# Minibinder design for a Hymenobacter outer membrane protein

The target is an outer membrane protein with a beta-barrel domain, from Hymenobacter.

Target sequence: MSQRVPSFYYLLVACCALSSCSVYAPMLPAAPQIRDKGQAEVQATSFLNGRWEAGATYSPLRHVLVRAAGGIKTDSRDTAYFRVHQYEVGLGGYYPLGKHWLVTGLGGYGQARSNRGYYQTFLFGNGYLVDFKANYRRVFGELSTSYYNSWVTLGLAYRLSKVDFTSLTYNGAPLGMSGMLREEAMLFARFGSEEGSLSWLGFQVSLGTTAVPRSRPEDQNTNPYAREYDHLRESRILMGASLIVYPHRLRKSFKPE

Starting binder sequence: LSKHDKINLAMILGFLILNVYQQYGKKAARKFYRKMKRFLRRRYGGELEEVFEFFDRIFDELD

Predicted complex (target, then binder):
């Protein structure tokens, strides 16, 4: 029983890191598994909380990637809501290394509209409504590396994102925060055979993080919105699962034998 | 189907069922599963019965 105390602590930290009051909704890094011209992947991702992303990445030229993706969350519950509409587009490249390694890079741009509301409560006291509304832009760079065999891929992705708020309000009042820089990482495992009748389908599980590098608490004495700024800059852990379709493999799967 | 294909399809089916359950509730998830089971039986015959037995048991436990 004593050997489980460190595991329980990590579980508590993970649960706290999964909680969020922020209006910022990071998109999952792409880490496309494209190794040659004409290959493509289409991805649909669920974070199992009503939030979805879908994206497509394609190689129109050798070593060239193009990407478009979008995200949506429209879940409204009696006590809270979180609504997000966002997209990104990207351009980059890929290099297969030997038989089992892939490196990719992407740079891109996106926009988001995000609204988040909840009722803030105290332990035994009165609560108050919280309502964040934001429009923001993102410019990002991404690198990924992955190891693959005939049916499993394991990989890492790192994204550096510059977030610029074009509008940002708290309970109707403008906040003065203009933007933030975010480091975003993903560890993933992707399943699916490269050959056979189901080679056009894949499944991926992803664990991601987002954080503001070298973030410091705002001074409450000089910033009346210090707590709200700190919420916008909070670090988070993301968990998602994805369905992958490889369109270039569909013709192979449906050809007569 | 290969063993890996069956495992991958089970994970995908579970992923879809879980999302339907979370968004639309148990009745919708069972209806979706029954539709998918009929489609997959038509396409692959009896190759996926172990997968269906697993999900059938899960839905029975939920009742």
């Amino acid at each position: 029983m004593s050997q489980r105390v460190p595991s329980f602590y990590y579980l508590l930290v993970a649960c706290c890191a999964l909680s969020s009051c922020s209006v910022y909704a990071p998109m999952l890094p792409a880490a496309p598994q494209i190794r040659d011209k004409g290959q493509a992947e289409v991805q649909a991702t669920s974070f199992l909380n009503g939030r979805w992303e879908a994206g497509a990445t394609y190689s129109p030229l050798r070593h060239v990637l193009v990407r478009a993706a979008g995200g949506i969350k429209t879940d409204s519950r009696d006590t809270a809501y979180f609504r997000v509409h966002q997209y990104e587009v990207g351009l980059g490249g890929y290099y297969p290394l030997g038989k089992h390694w892939l490196v990719t890079g992407l740079g891109g741009y996106g926009q988001a509209r995000s609204n988040r509301g909840y009722y803030q409560t105290f332990l035994f006291g009165n609560g108050y409504l919280v309502d964040f509304k934001a429009n923001y832009r993102r410019v990002f760079g991404e690198l990924s590396t992955s190891y693959y065999n005939s049916w499993v891929t394991l990989g890492l992705a790192y994204r550096l994102s510059k977030v610029d708020f074009t509008s940002l309000t708290y309970n109707g009042a403008p906040l003065g925060m203009s933007g933030m820089l975010r480091e975003e990482a993903m560890l993933f495992a992707r399943f699916g055979s490269e050959e056979g009748s189901l080679s056009w389908l894949g499944f991926q599980v992803s664990l991601g993080t987002t954080a503001v590098p070298r973030s410091r608490p705002e001074d409450q004495n000089t910033n009346p919105y210090a707590r709200e700024y700190d919420h916008l800059r909070e670090s988070r852990i993301l968990m998602g699962a994805s369905l992958i379709v490889y369109p270039h493999r569909l013709r192979k799967s449906f050809k007569p034998e | 189907l290969s063993k890996h294909d069956k495992i991958n399809l089970a994970m995908i089916l579970g992923f879809l069922i879980l999302n339907v359950y979370q968004q639309y509730g148990k009745k919708a998830a069972r209806k979706f599963y029954r539709k998918m089971k009929r489609f997959l039986r038509r396409r692959y015959g009896g190759e996926l019965e172990e997968v269906f037995e697993f999900f059938d048991r899960i839905f029975d436990e939920l009742d």

All structures and binding effects described here are computed predictions, and none has been tested by experiment.

## The target's L198 loop and strand face

Trial 1 makes the changes L1I and D5L. Binder L1, just ahead of the first helix, and D5, within it, both rest against target loop residue L198. Predicted affinity decreases. The variant has no reliably modeled placement on the target, so contacts cannot explain the loss, and the starting design remains the parent sequence.

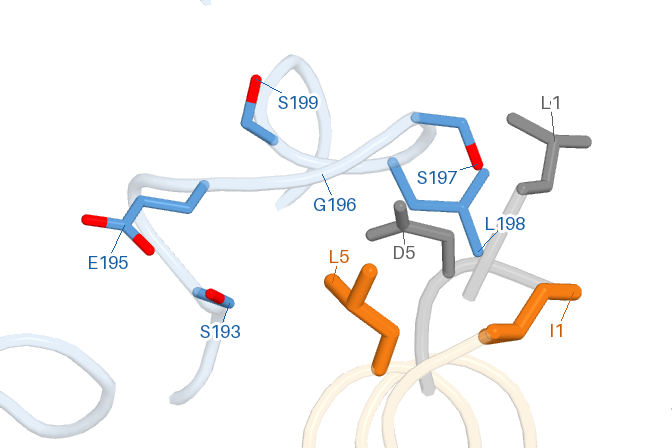
D5L and L1I near target S197 and L198, with old side chains in gray, new ones in orange and target residues in blue. Each close-up shows one of several predicted models, with close polar atoms joined by dashes; some don't hold up in repeat predictions, and the text doesn't count them.

Trial 2 combines D5N with N19K. Binder D5 contacts target L198, while N19, farther along the helix, hydrogen-bonds to target S46 and lies against W52. The pair is expected to hurt and is dropped. The binding mode becomes uncertain, but a long, charged lysine may be a poor substitute for the short amide that reaches S46.

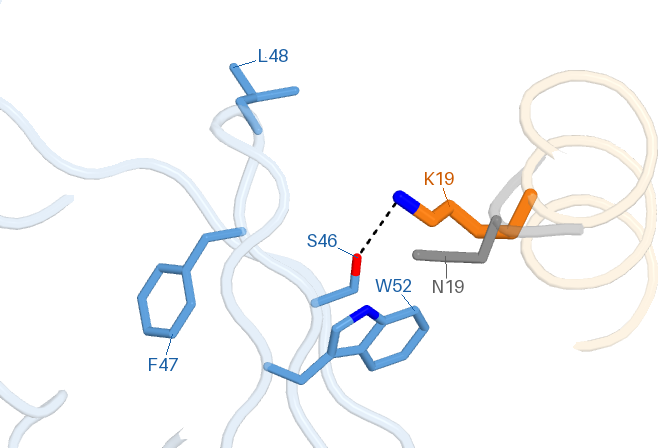
N19K beside target S46, L48 and W52.

In trial 3, D5E lengthens the acidic side chain next to target L198, and M11I replaces a methionine that sits against target F191 and F203. Predicted affinity falls, and neither change is kept. No dependable complex emerges. Isoleucine branches close to the backbone and may fit those rings less well than flexible methionine, although the two changes cannot be separated here.

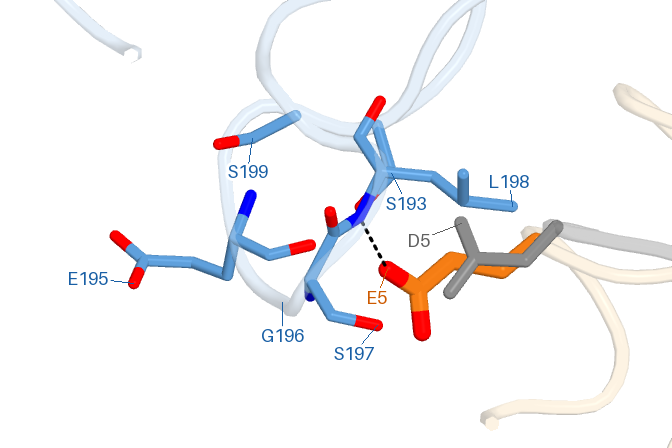
D5E by the target loop containing G196, S197 and L198.

Trial 4 introduces H4L and F15G. Binder H4 leans on target W151, and F15 covers the strand residues S46, F203 and A241. This is expected to hurt, so the parent sequence stands. The variant's position is unresolved, but glycine removes the entire aromatic side chain and tends to destabilize helices, either of which could contribute.

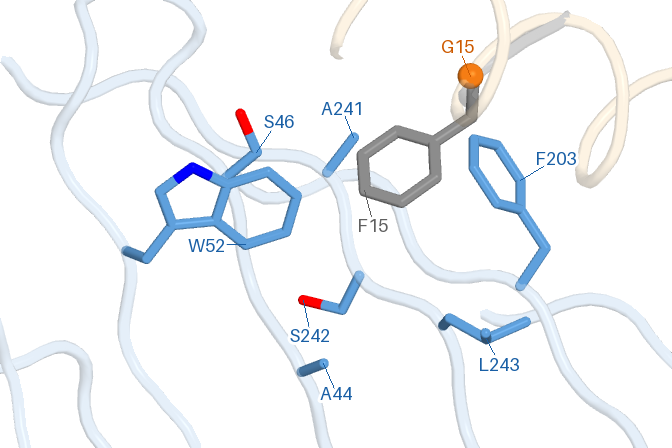
F15G, overlaid on the parent pose, with target S46, F203 and A241.

Trial 5 pairs H4Q with N8H. Binder H4 contacts target W151, whereas N8 only grazes F191, G192, L201, G202 and F203. Predicted affinity decreases and the pair is set aside. With no trustworthy pose, the cause is open. Glutamine gives up the ring next to W151, and histidine leaves a polar group facing a largely nonpolar patch.

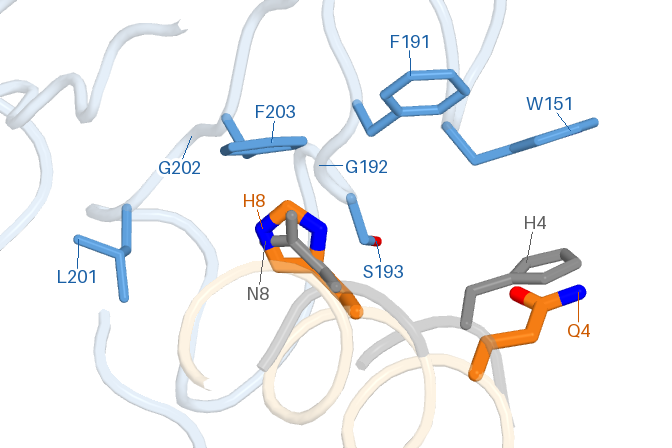
N8H and H4Q with target W151, F191, L201 and F203.

Trial 6 tests L1K and M11I, altering the binder's contacts with target L198 and with F191 and F203, respectively. Together they are expected to hurt, and both are discarded. The model cannot place this variant with confidence. M11I has now lost ground with two different partners, which casts suspicion on it without isolating its effect.

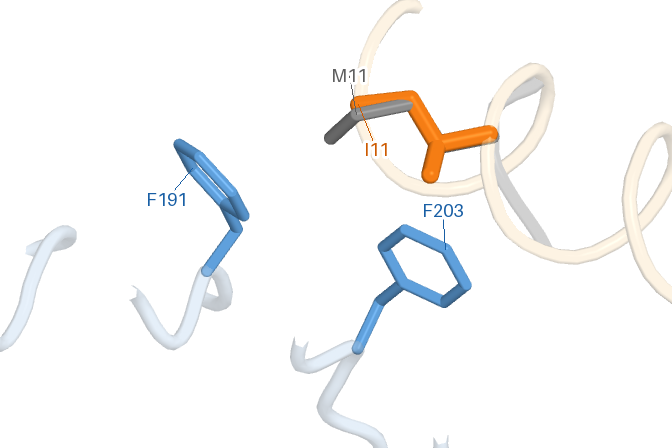
M11I, superimposed on the parent pose, beside target F191 and F203.

## The target's L48 loop and neighboring strands

Trial 7 makes Q22M and Y44E. Binder Q22 lies against target L48 and hydrogen-bonds to its backbone, while Y44, in the binder's second helix, just brushes target L198. Predicted affinity goes down, leaving the parent sequence in place. The new contacts are uncertain. Methionine cannot reproduce the amide's hydrogen bond, though the charge added at position 44 could also be responsible.

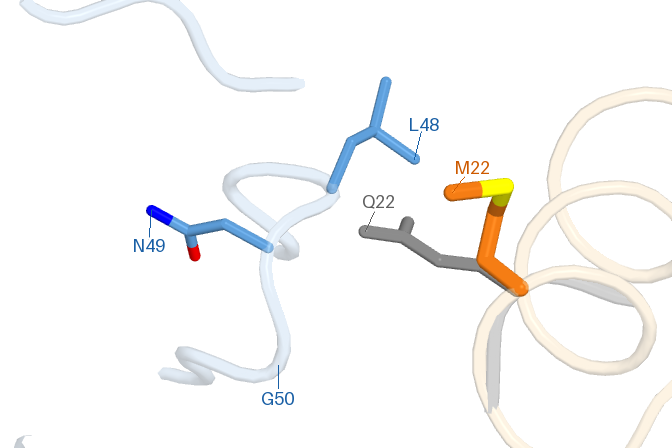
Q22M, overlaid on the parent pose, near target L48, N49 and G50.

Trial 8 brings together D5Q, next to target L198, and F15M, where the binder's ring meets target S46, F203 and A241. The combination is expected to hurt and is not retained. It yields no convincing arrangement on the target. Methionine is still hydrophobic, so if position 15 is the cause, the broad, flat shape of phenylalanine probably matters too.

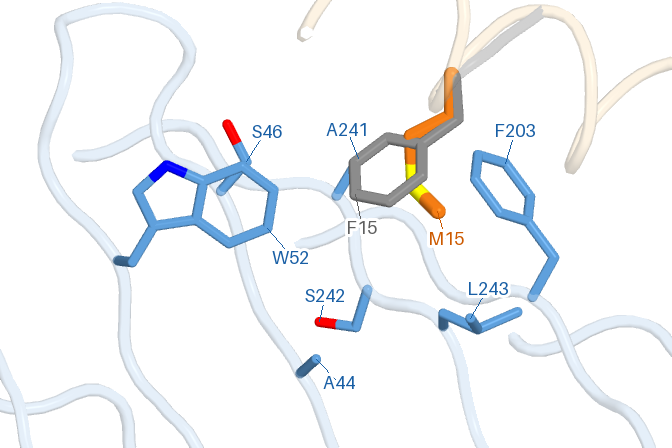
F15M, placed on the parent pose, with target S46, F203 and A241.

In trial 9, F15S replaces that same ring, and Q23N shortens a binder side chain that only skims target G50 and W52. Predicted affinity decreases, so neither carries forward. The pose is unreliable, but a small, polar serine would plausibly leave the surface around target F203 and A241 uncovered.

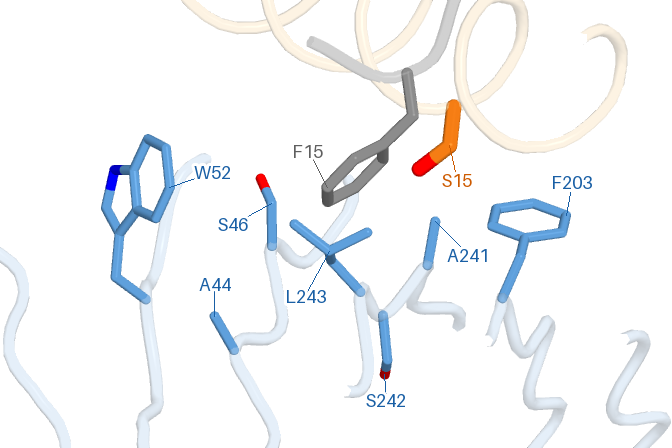
F15S facing target S46, F203 and A241.

Trial 10 combines L1K with M11N, replacing the binder's leucine at target L198 and its methionine at F191 and F203. These changes are expected to hurt and are dropped. No clear binding mode remains to inspect. Both make a nonpolar contact more polar, a likely disadvantage against leucine and phenylalanine.

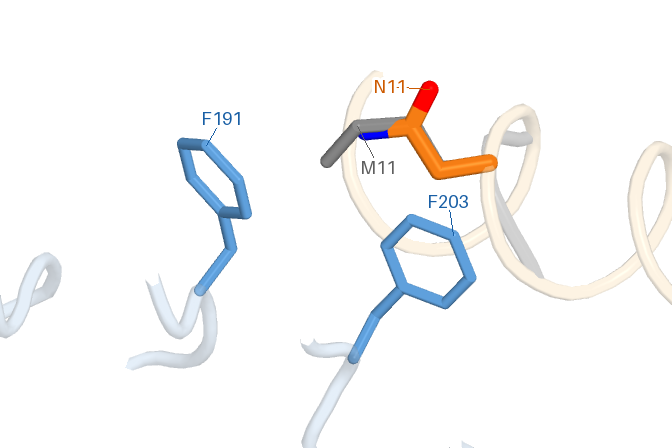
M11N, superimposed on the parent pose, next to target F191 and F203.

Trial 11 puts isoleucine at two binder positions, through F15I and Q23I. F15 spans target S46, F203 and A241, and Q23 lightly touches G50 and W52. Predicted affinity drops, and the starting design is still the parent sequence. Although the complex is poorly defined, the result fits the idea that hydrophobicity alone is insufficient at position 15.

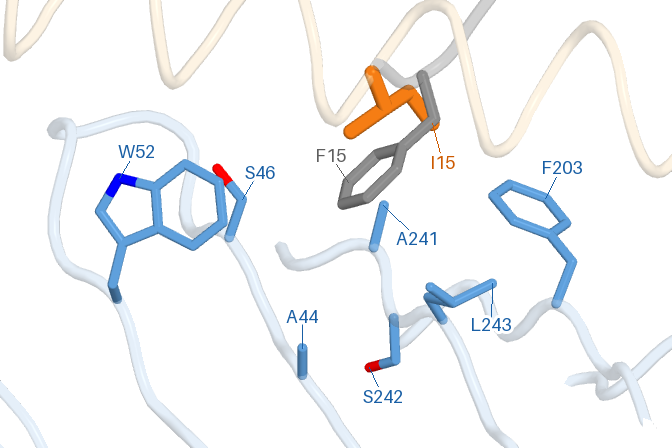
F15I opposite target S46, F203 and A241.

Trial 12 makes L18A and Q23M. Binder L18 rests on target L48, and Q23 sits at the fringe of G50 and W52. Predicted affinity increases, and this variant becomes the parent sequence. Binder A18 now only grazes target L48, and M23 only grazes W52, so the contacts do not explain the gain. Alanine and methionine both favor helices and might steady this segment, but neither can be credited individually.

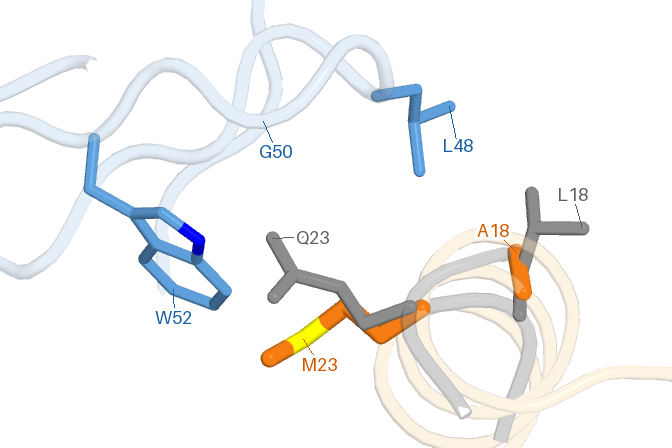
Q23M and L18A with target L48, G50 and W52.

## The aromatic patch around target F203

Trial 13 adds M11K and A18R to the new parent sequence. Binder M11 nestles against target F191 and F203, while A18 has only slight contact with L48. The pair is expected to hurt greatly and is discarded. The model no longer settles on a credible complex. Both changes bring positive charge toward hydrophobic residues, where shedding water would probably be costly.

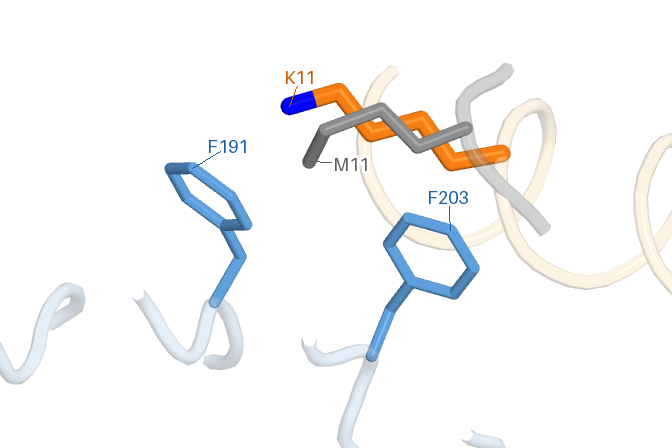
M11K beside target F191 and F203.

Trial 14 tests I12V and F15I. Binder I12 contacts target L201, F203 and L243, and F15, a helical turn away, meets S46, F203 and A241. Predicted affinity decreases sharply, and the parent sequence stays. The variant cannot be positioned reliably, but shrinking two adjacent side chains that share F203 could hollow out the middle of the interface.

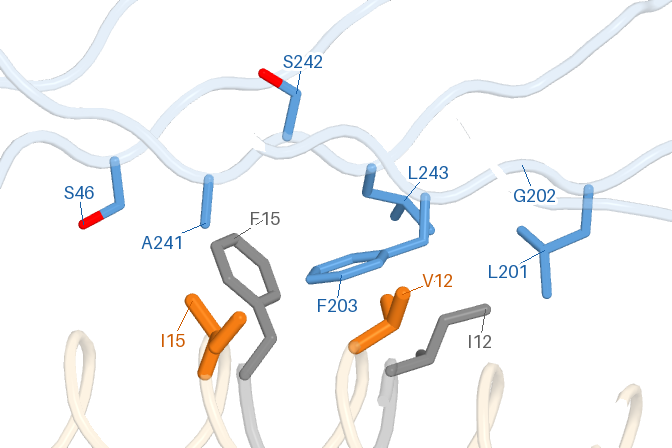
F15I and I12V with target L201, F203, A241 and L243.

In trial 15, H4E replaces the binder's ring at target W151, and F15Y adds a hydroxyl to the ring over S46, F203 and A241. This is expected to hurt substantially, so both are dropped. Again there is no dependable pose. The hydroxyl may find no room or bonding partner, or glutamate may suit W151 poorly.

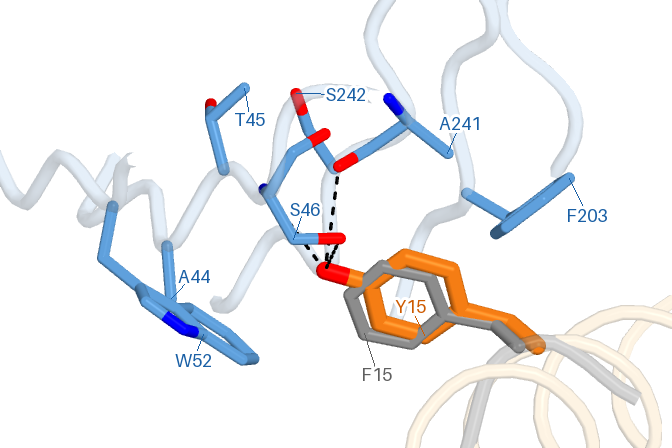
F15Y near target A44, S46, F203 and A241.

## The target's W151 and L198 loops

Trial 16 makes L1F and Y44I. In the current parent sequence, binder L1 only skims target S197 and L198, and Y44 lightly touches L198. Predicted affinity decreases, and the pair is not kept. Binder F1 does settle against target L198, but I44 makes no consistent contact with the target. The added contact may not offset the loss of the tyrosine, which could also support the binder's own fold.

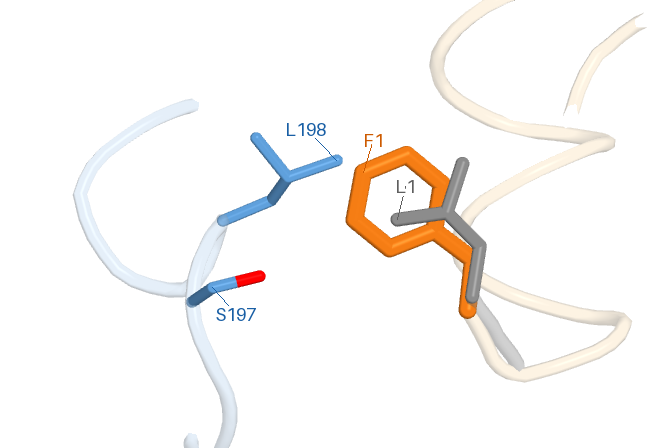
L1F next to target S197 and L198.

Trial 17 combines D5E and N8L. Binder D5 lies against target L198, while N8 makes only glancing contact with F191, G192, L201, G202 and F203. Predicted affinity increases greatly, and both changes are kept. Binder E5 retains the L198 contact and hydrogen-bonds to the backbone of target S197 and L198. L8 fits against target W151, G192, L201 and G202, and the unchanged binder I7 gains contact with W151.

Glutamate's extra methylene probably lets it reach the loop backbone, while leucine fills a nonpolar space that asparagine hardly uses. The credit belongs to the pair, since neither is tested alone and D5E also appears in a variant with lower predicted affinity, alongside M11I in trial 3.

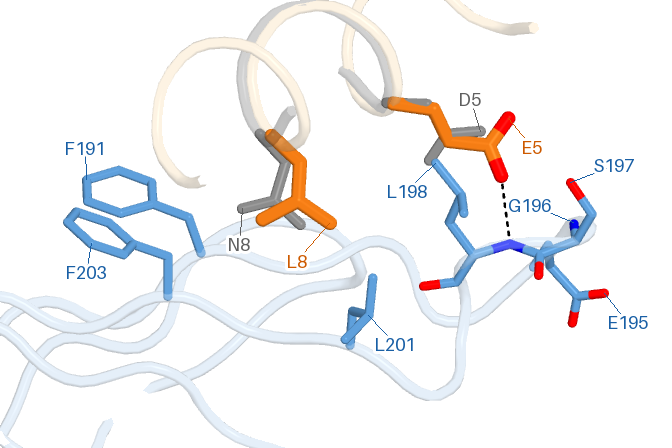
N8L and D5E with target F191, S197, L198, L201 and F203.

## What this target wants from a binder

The best design is that of trial 17, carrying D5E, N8L, L18A and Q23M. Its interface is modeled with confidence, and its predicted affinity is far above that of the starting design.

Final binder sequence: LSKHEKILLAMILGFLIANVYQMYGKKAARKFYRKMKRFLRRRYGGELEEVFEFFDRIFDELD

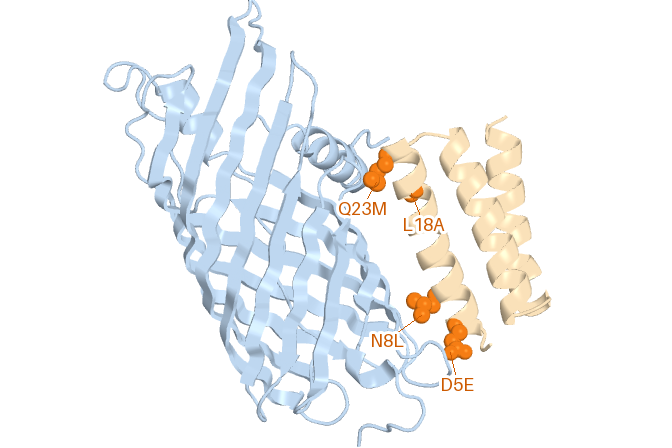
The final complex, with the target in pale blue, the binder in pale orange and side chains that differ from the start as orange spheres.

The predictions favor a hydrophobic stripe along the binder's first helix. At its center, M11, I12 and F15 share target F203, with M11 extending to F191, I12 to L201 and L243, and F15 to S46 and A241. The favored side chains are flexible methionine at position 11, full-sized isoleucine at 12 and plain phenylalanine at 15. Binder L8 continues the stripe toward target W151, which H4 and I7 also contact, and L9 rests on target L198.

Polar residues are favored where they have a partner: binder E5 for the backbone of target S197 and L198, and N19 for S46. Binder Q22 lies against target L48 and N49, although its initial hydrogen bond is absent from the final model. At the edge of the site, a small alanine at position 18 and methionine at 23 are favored together despite making little contact.

The predictions argue against putting charged or polar residues at position 11, trimming I12, or replacing H4 or F15, even with a similar side chain. Because every trial changes two residues, these cautions are inferences, best supported at positions 11 and 15, where varied replacements consistently accompany lower predicted affinity.